Student: What are the two sequences?

The target, a nucleotidyltransferase from Mobiluncus: MQERLLRPLQEKPRETLKRNLDKVRAFLDCAHVTHPRVFGSVAQGEDRVDSDIDFLVVLPEGIGLMGKNRIREGLEDILGVPVDVVSDTPFTAGALDQARSEAVELGRIA

The starting nanobody, numbered sequentially along its chain: QVQLVESGGGLVQVGGSLRLSCVVSGSDFSNSIVGWYRQAPGKRREMVADIFINGGTEYAGSVKGRFTISRDNAKKTSYLQMNNVKPEDTGVYYCRLLYGRIYWGQGTQVTVSS

Predicted complex (target, then binder):
Amino acid sequence: MQERLLRPLQEKPRETLKRNLDKVRAFLDCAHVTHPRVFGSVAQGEDRVDSDIDFLVVLPEGIGLMGKNRIREGLEDILGVPVDVVSDTPFTAGALDQARSEAVELGRIA
Amino acid sequence: QVQLVESGGGLVQVGGSLRLSCVVSGSDFSNSIVGWYRQAPGKRREMVADIFINGGTEYAGSVKGRFTISRDNAKKTSYLQMNNVKPEDTGVYYCRLLYGRIYWGQGTQVTVSS
């Protein structure tokens, strides 16, 4: 618990994600979350030490907001930084156009 | 510059009602998804409700039937109507706007007292 709070001085969330990429992938696979990408400041290399990590994903059907909260919390447990989880669905047209265009596949963060 | 300002928080008695507002500036509000999140003392921030571009809504099970999210595109405002509040609804409530990127307000405190 305390060791998760002891990040290197000035470590940005993008670097934190890189260090934990295998754990993140394993967690998402177990949760049946597919096509994981990141967007926002982390994807563009604009992140600061206090930035969130924004994930764009395809969630299992019927998961609901409680299930989405559980996935977000699992990622936060692994990464030790605030995380947002956004569902990539057809109903999000317009709102997600920029996110999709700037999104980086999780495997390319390394 | 996108700004979100939450208001309407305060003290409310168990079983009572409260309406939160989120006024958004500097964005294309009508083409955005608005969410409300909350963070209780000692707990993580959690999703409470979303309202989509077409007006469709989604709620956390713990608030379904008690809370109603709405939007007024002309006023660039989202509302969270909280009815029949419970002690576990105590926390800081945050407005979240999804349009290209994610934007957050500073939050408004809701305290449910018996």

Where do they meet?

Tutor: The structures and binding effects here are all predictions, with no measurement behind them. The nanobody's CDR3 loop lies by the target's F39, V86 and L96 and the acidic E46, D54, D84 and E102. Its framework and CDR2 meet the target helix running through L65, K68 and E73, while CDR1 sits near the target's T92 and A95. Each mutant is compared with the parent, the best design up to that point.

Student: What does S32L+R96P do to the nanobody?

Tutor: S32 in CDR1 only grazes the target's A95, and R96 at the base of CDR3 grazes its V85 and V86. The predicted effect is strongly negative, and the mutant has no reliable docking position. Proline may distort the strand leading into CDR3, though leucine could also be responsible.

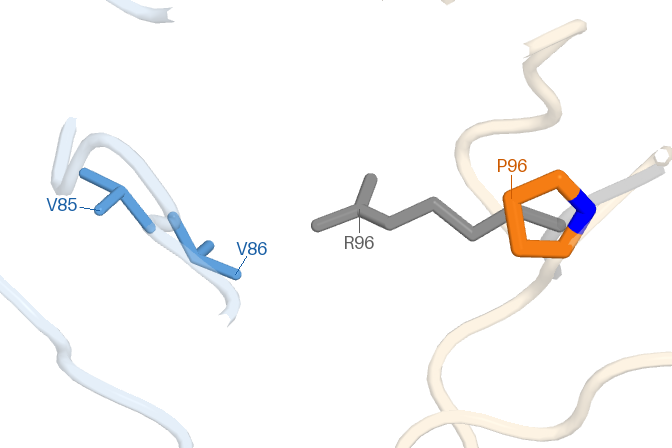
R96P, laid onto the parent's pose near target V85 and V86, with the old side chain gray, the new one orange and target residues blue. Each close-up shows one of several predicted models, with close polar atoms joined by dashes; the text follows the consensus of the predictions, so the two can differ.

Student: And Y99S+I102T, both in CDR3?

Tutor: Y99 brushes the target's G94 and A95, while I102 rests against its F39, D54, D84 and V86. The modelled interaction gets weaker. S99 stays near A95, but T102 makes only light contact, and the nanobody's R101 leaves the target's G40 and E46 for Q98. A smaller, polar residue at 102 probably covers F39 and V86 less well, although Y99S may contribute.

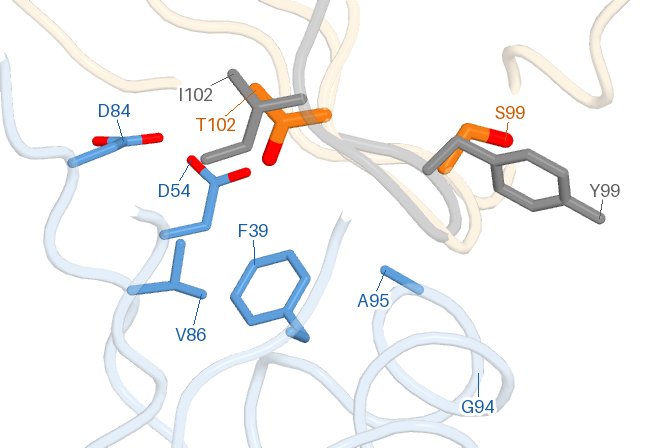
Y99S+I102T, with target F39, V86, G94 and A95.

Student: How about S32I+G100L?

Tutor: S32 has its faint contact with the target's A95, and G100 in CDR3 forms a backbone-to-backbone hydrogen bond with that same residue. The calculation heavily disfavors this mutant and cannot place it with confidence. Leucine might disturb a turn that glycine makes easily, but its effect cannot be separated from that of S32I.

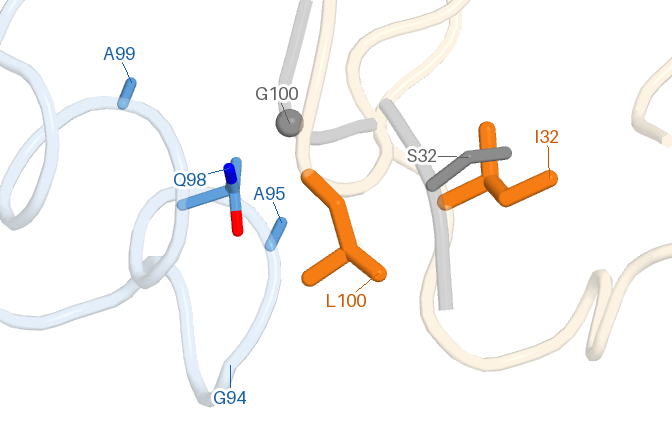
S32I+G100L, with target G94, A95, Q98 and A99.

Student: What happens with D50K+I102V?

Tutor: D50 in CDR2 forms a salt bridge with the target's K68, and I102 sits on the target's F39 and V86. The mutant underperforms badly in silico, with no dependable pose. Lysine facing K68 would plausibly turn attraction into repulsion, while valine offers less surface for packing.

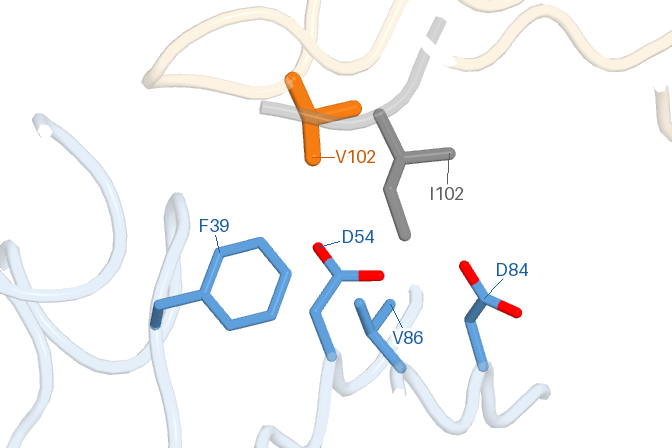
I102V, with target F39, D54, D84 and V86.

Student: What about S32Y+R96K?

Tutor: S32 lightly touches the target's A95, and R96 its V85 and V86. The modelled interaction gets much weaker, and no trustworthy complex emerges. Lysine keeps the charge, so arginine's shape may matter, or position 32 may lack room for a ring. Such faint contacts do not settle it.

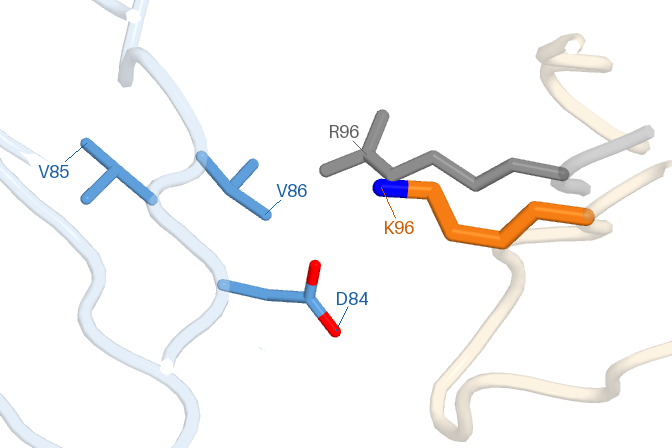
R96K, with target D84, V85 and V86.

Student: How does E58Y+G100I fare?

Tutor: E58 in CDR2 leans on the target's L65, and G100 bonds to the backbone of the target's A95. It is strongly disfavored by the calculation, and its placement is uncertain. Isoleucine branches close to the backbone and may strain the loop, though the tyrosine could share the blame.

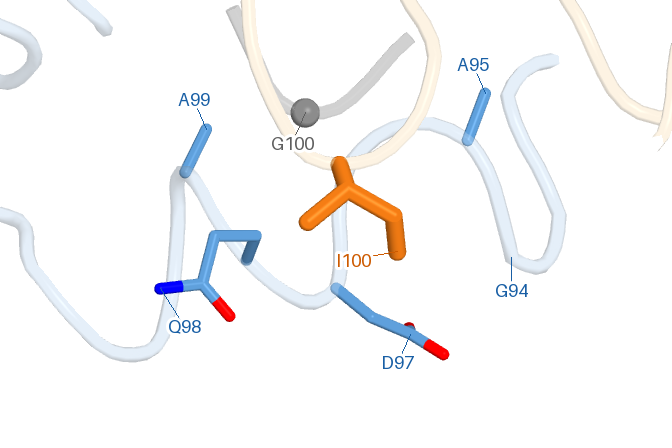
G100I, with target G94, A95, Q98 and A99.

Student: And I33V+F52K?

Tutor: I33 in CDR1 lies against the target's T92 and A95, while F52 in CDR2 has no lasting contact with the target. The predicted effect is positive, so this becomes the parent. Neither V33 nor K52 touches the target consistently, which leaves the gain unexplained by contacts. An indirect effect on loop shape or overall charge is possible.

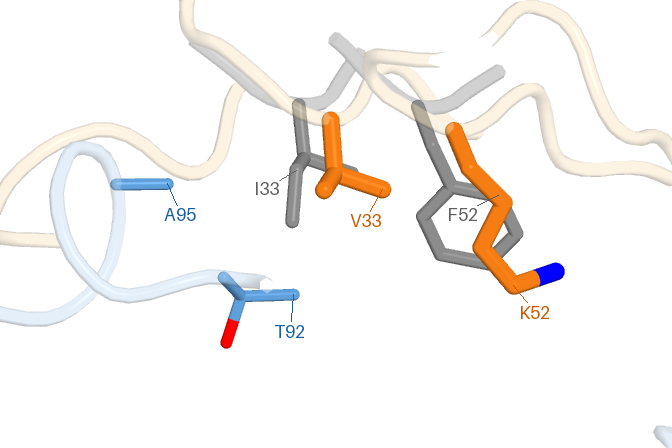
I33V+F52K, with target T92 and A95.

Student: What does E58R+R101Y do?

Tutor: E58 rests on the target's L65. R101 in CDR3 lies over the target's G40 and forms salt bridges with its E46 and E102. In silico the mutant falls far below the parent and finds no convincing pose. Tyrosine cannot supply the charge those glutamates pair with, and arginine at 58 may be unwelcome near the target's K68.

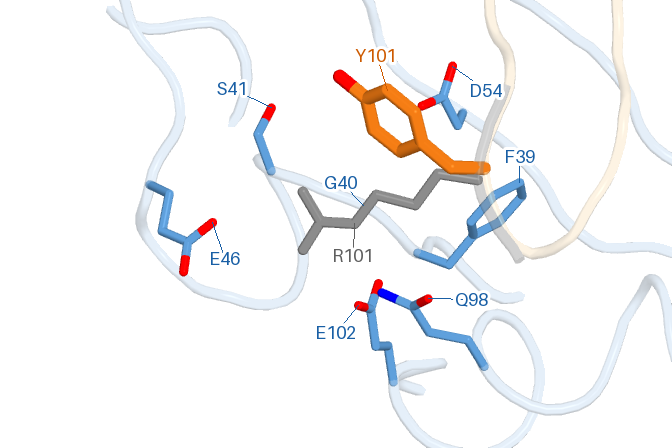
R101Y, laid onto the parent's pose, with target G40, E46 and E102.

Student: How about G100T+I102V?

Tutor: In this parent, G100 bonds to the backbones of the target's A95 and A99, and I102 covers its F39, D54, D84 and V86. The modelled interaction weakens. T100 keeps the A95 bond and leans on the target's Q98, but loses A99. V102 packs only against F39, and the nanobody's R101 slips off the target's G40. Valine seems too short to span the patch, though threonine may also shift the loop.

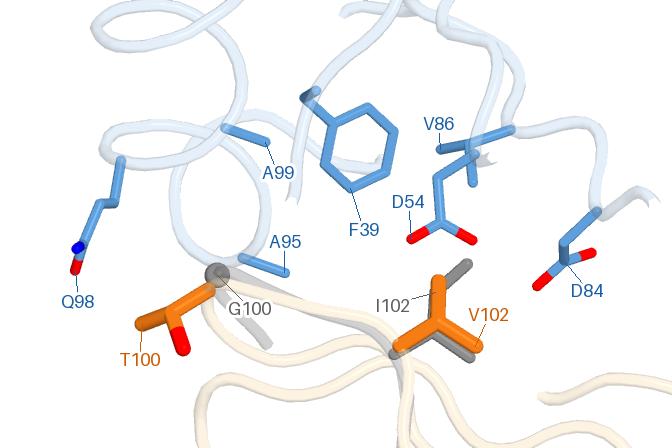
G100T+I102V, with target F39, V86, A95, Q98 and A99.

Student: What comes of D50S+E58R?

Tutor: D50 now only skims the target's L65 and K68, while E58 packs against L65. The predicted effect is severely negative, with no confident placement. Removing both acids and adding arginine may make this face too positive for the target's K68. E58R appears in both this mutant and E58R+R101Y, which makes it suspect, but it is never isolated.

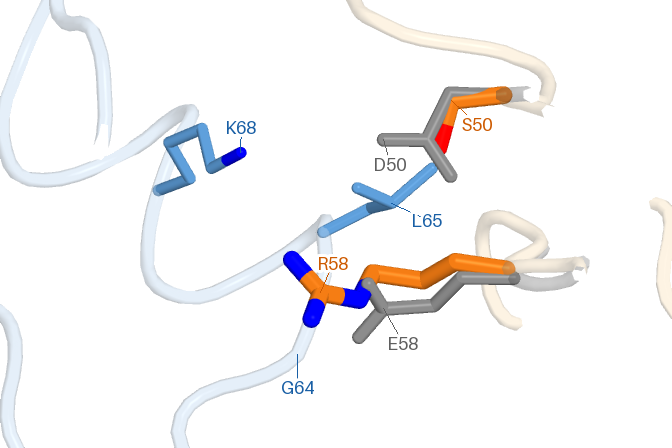
D50S+E58R, laid onto the parent's pose, with target G64, L65 and K68.

Student: And Y99G+G100S?

Tutor: Y99 brushes the target's G94 and A95, and G100 holds the backbones of its A95 and A99. The calculation disfavors this pair by a wide margin. G99 still grazes A95, but S100 loses the backbone bonds and merely skims the target's Q98 and E102. The nanobody's R101 also lets go of the target's G40 and E46. Moving the glycine probably reshapes the turn that positions the arginine.

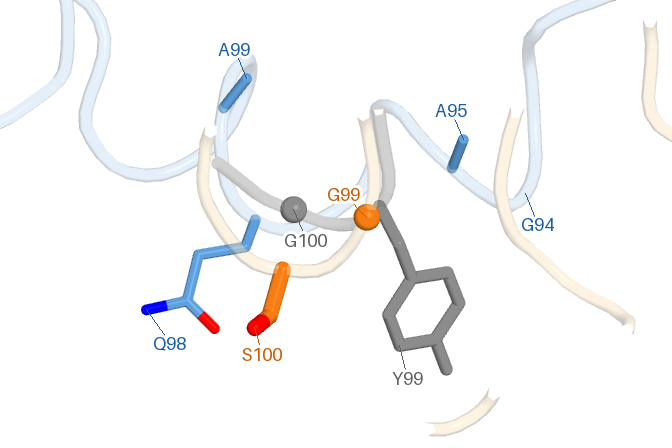
Y99G+G100S, with target G94, A95, Q98 and A99.

Student: What does R101H do alone?

Tutor: R101 reaches across the target's G40 to its E46 and E102. The mutant underperforms in silico. H101 packs against the target's Q98 and hydrogen-bonds to it, but the salt bridges are gone. Histidine is shorter and mostly neutral, so this single replacement suggests that the acidic site favors a long, positive side chain.

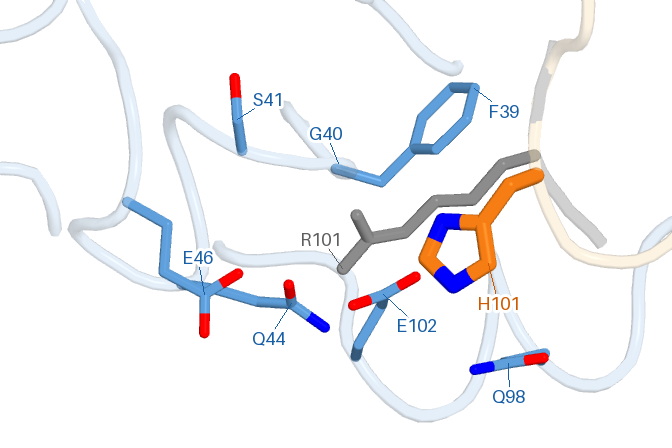
R101H, with target G40, E46, Q98 and E102.

Student: And G100N alone?

Tutor: G100 has its backbone bonds to the target's A95 and A99. The modelled interaction gets stronger, and N100 is carried forward. It keeps the A95 bond, hydrogen-bonds to the backbone of the target's Q98 and A99, and packs on Q98, although the nanobody's M47 loses contact with the target's K68. Asparagine tolerates many of the unusual backbone angles open to glycine, so it may preserve the turn while adding a polar side chain.

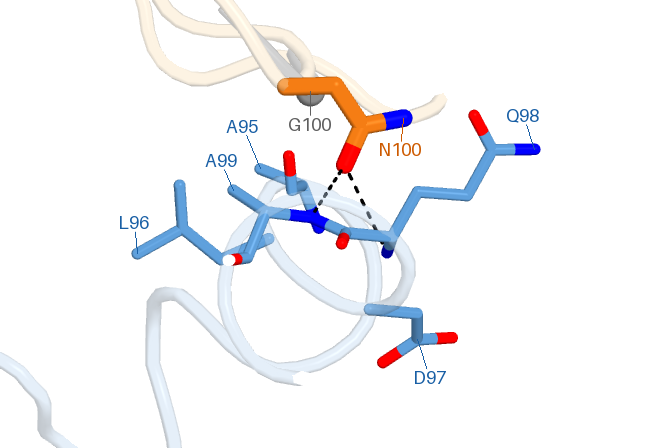
G100N, with target A95, Q98 and A99.

Student: What about D50E+I53P, both in CDR2?

Tutor: D50 is in loose contact with the target's L65 and K68, and I53 lies on its G94 and A95. This mutant is favored by the calculation and becomes the parent. E50 forms a salt bridge with K68, P53 settles on the target's T92 and A93, and the nanobody's Y99 now packs on A95. Glutamate's longer reach and proline's stiffening of the loop are both plausible causes.

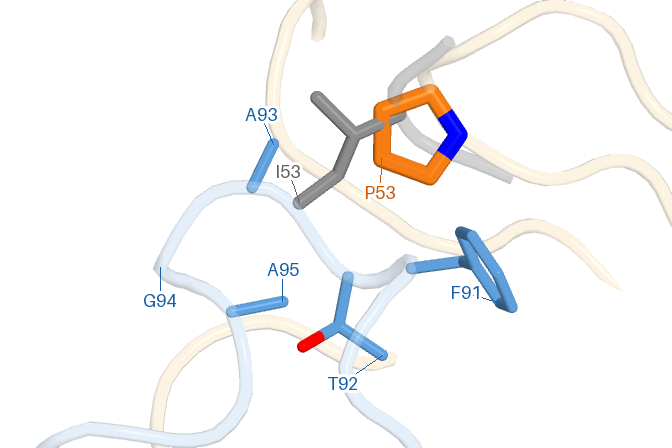
I53P, with target T92, A93, G94 and A95.

Student: How does P53I+R101G compare?

Tutor: P53 sits on the target's T92 and A93, and R101 pairs with its E46 and E102. The predicted effect is large and negative. I53 and the nanobody's V33 both touch T92, but Y99 comes off the target's A95, and G101 makes no lasting contact. Losing the salt bridges probably hurts, as R101H suggests, and removing the proline may add to that.

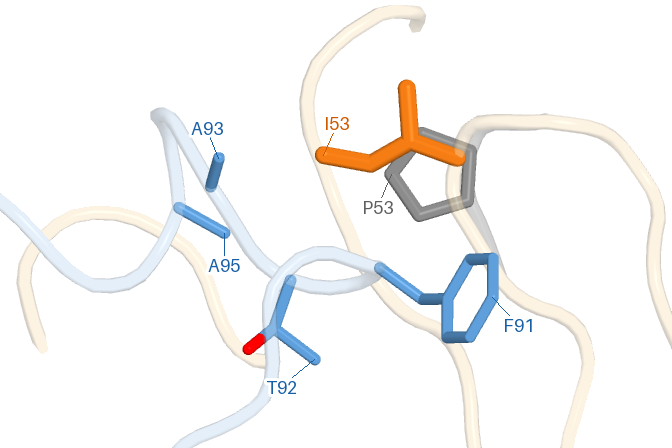
P53I, with target F91, T92, A93 and A95.

Student: And E50Q+Y59H?

Tutor: E50 has its salt bridge with the target's K68, and Y59 in CDR2 grazes the target's L65. The modelled interaction is essentially unchanged, so the parent stays. Q50 only brushes L65 and K68, and H59 remains near L65. The nanobody's V33 gains contact with the target's T92, while its R96 comes close to the like-charged K68. The salt bridge at 50 thus looks dispensable, unless other changes offset its loss.

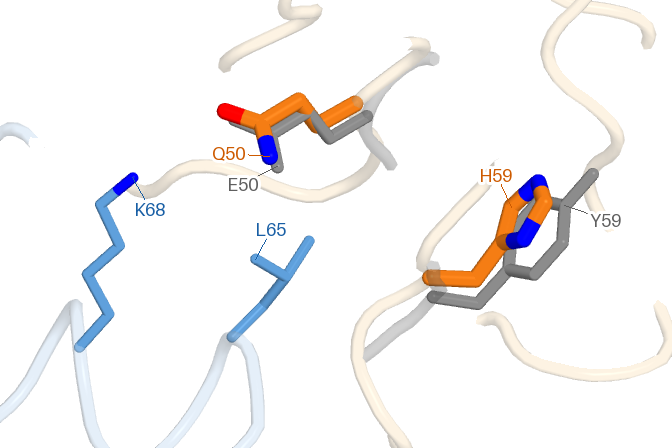
E50Q+Y59H, with target L65 and K68.

Student: Which design is best overall?

Tutor: The one carrying I33V+D50E+F52K+I53P+G100N. It far outperforms the starting nanobody in silico, and its interface is predicted with confidence.

Its sequence is: QVQLVESGGGLVQVGGSLRLSCVVSGSDFSNSVVGWYRQAPGKRREMVAEIKPNGGTEYAGSVKGRFTISRDNAKKTSYLQMNNVKPEDTGVYYCRLLYNRIYWGQGTQVTVSS

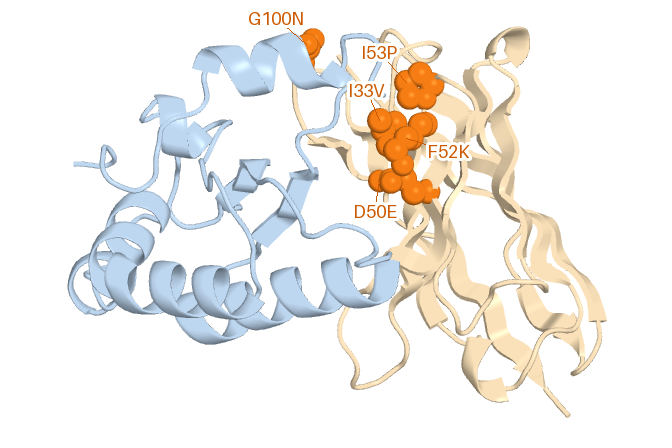
The final complex, with the target pale blue, the nanobody pale orange and the side chains that differ from the start as orange spheres.

Student: So what does this target want from a binder?

Tutor: In CDR3, the predictions favor arginine at 101 for the target's E46 and E102, isoleucine at 102 over its F39 and V86, and asparagine at 100 along the backbone from its A95 to A99. The nanobody's R96 ends up paired with the target's D84, and its L98 packs on the target's V86 and L96.

In CDR2, they favor proline at 53 against the target's T92 and A93 together with glutamate at 50 facing its K68, though glutamine there does about as well alongside Y59H. E58 stays beside the target's L65, and the combination of V33 and K52 helps for unclear reasons. The framework's R44, R45 and M47 hold the target's helix, with R44 bridging to E76 and D77, but they are never varied.

The predictions most directly argue against giving up the arginine at 101. On evidence from paired replacements only, they also discourage smaller residues at 102, bulky hydrophobic ones at 100, positive charge at 50 or 58, larger side chains at 32, and replacing R96 or Y99.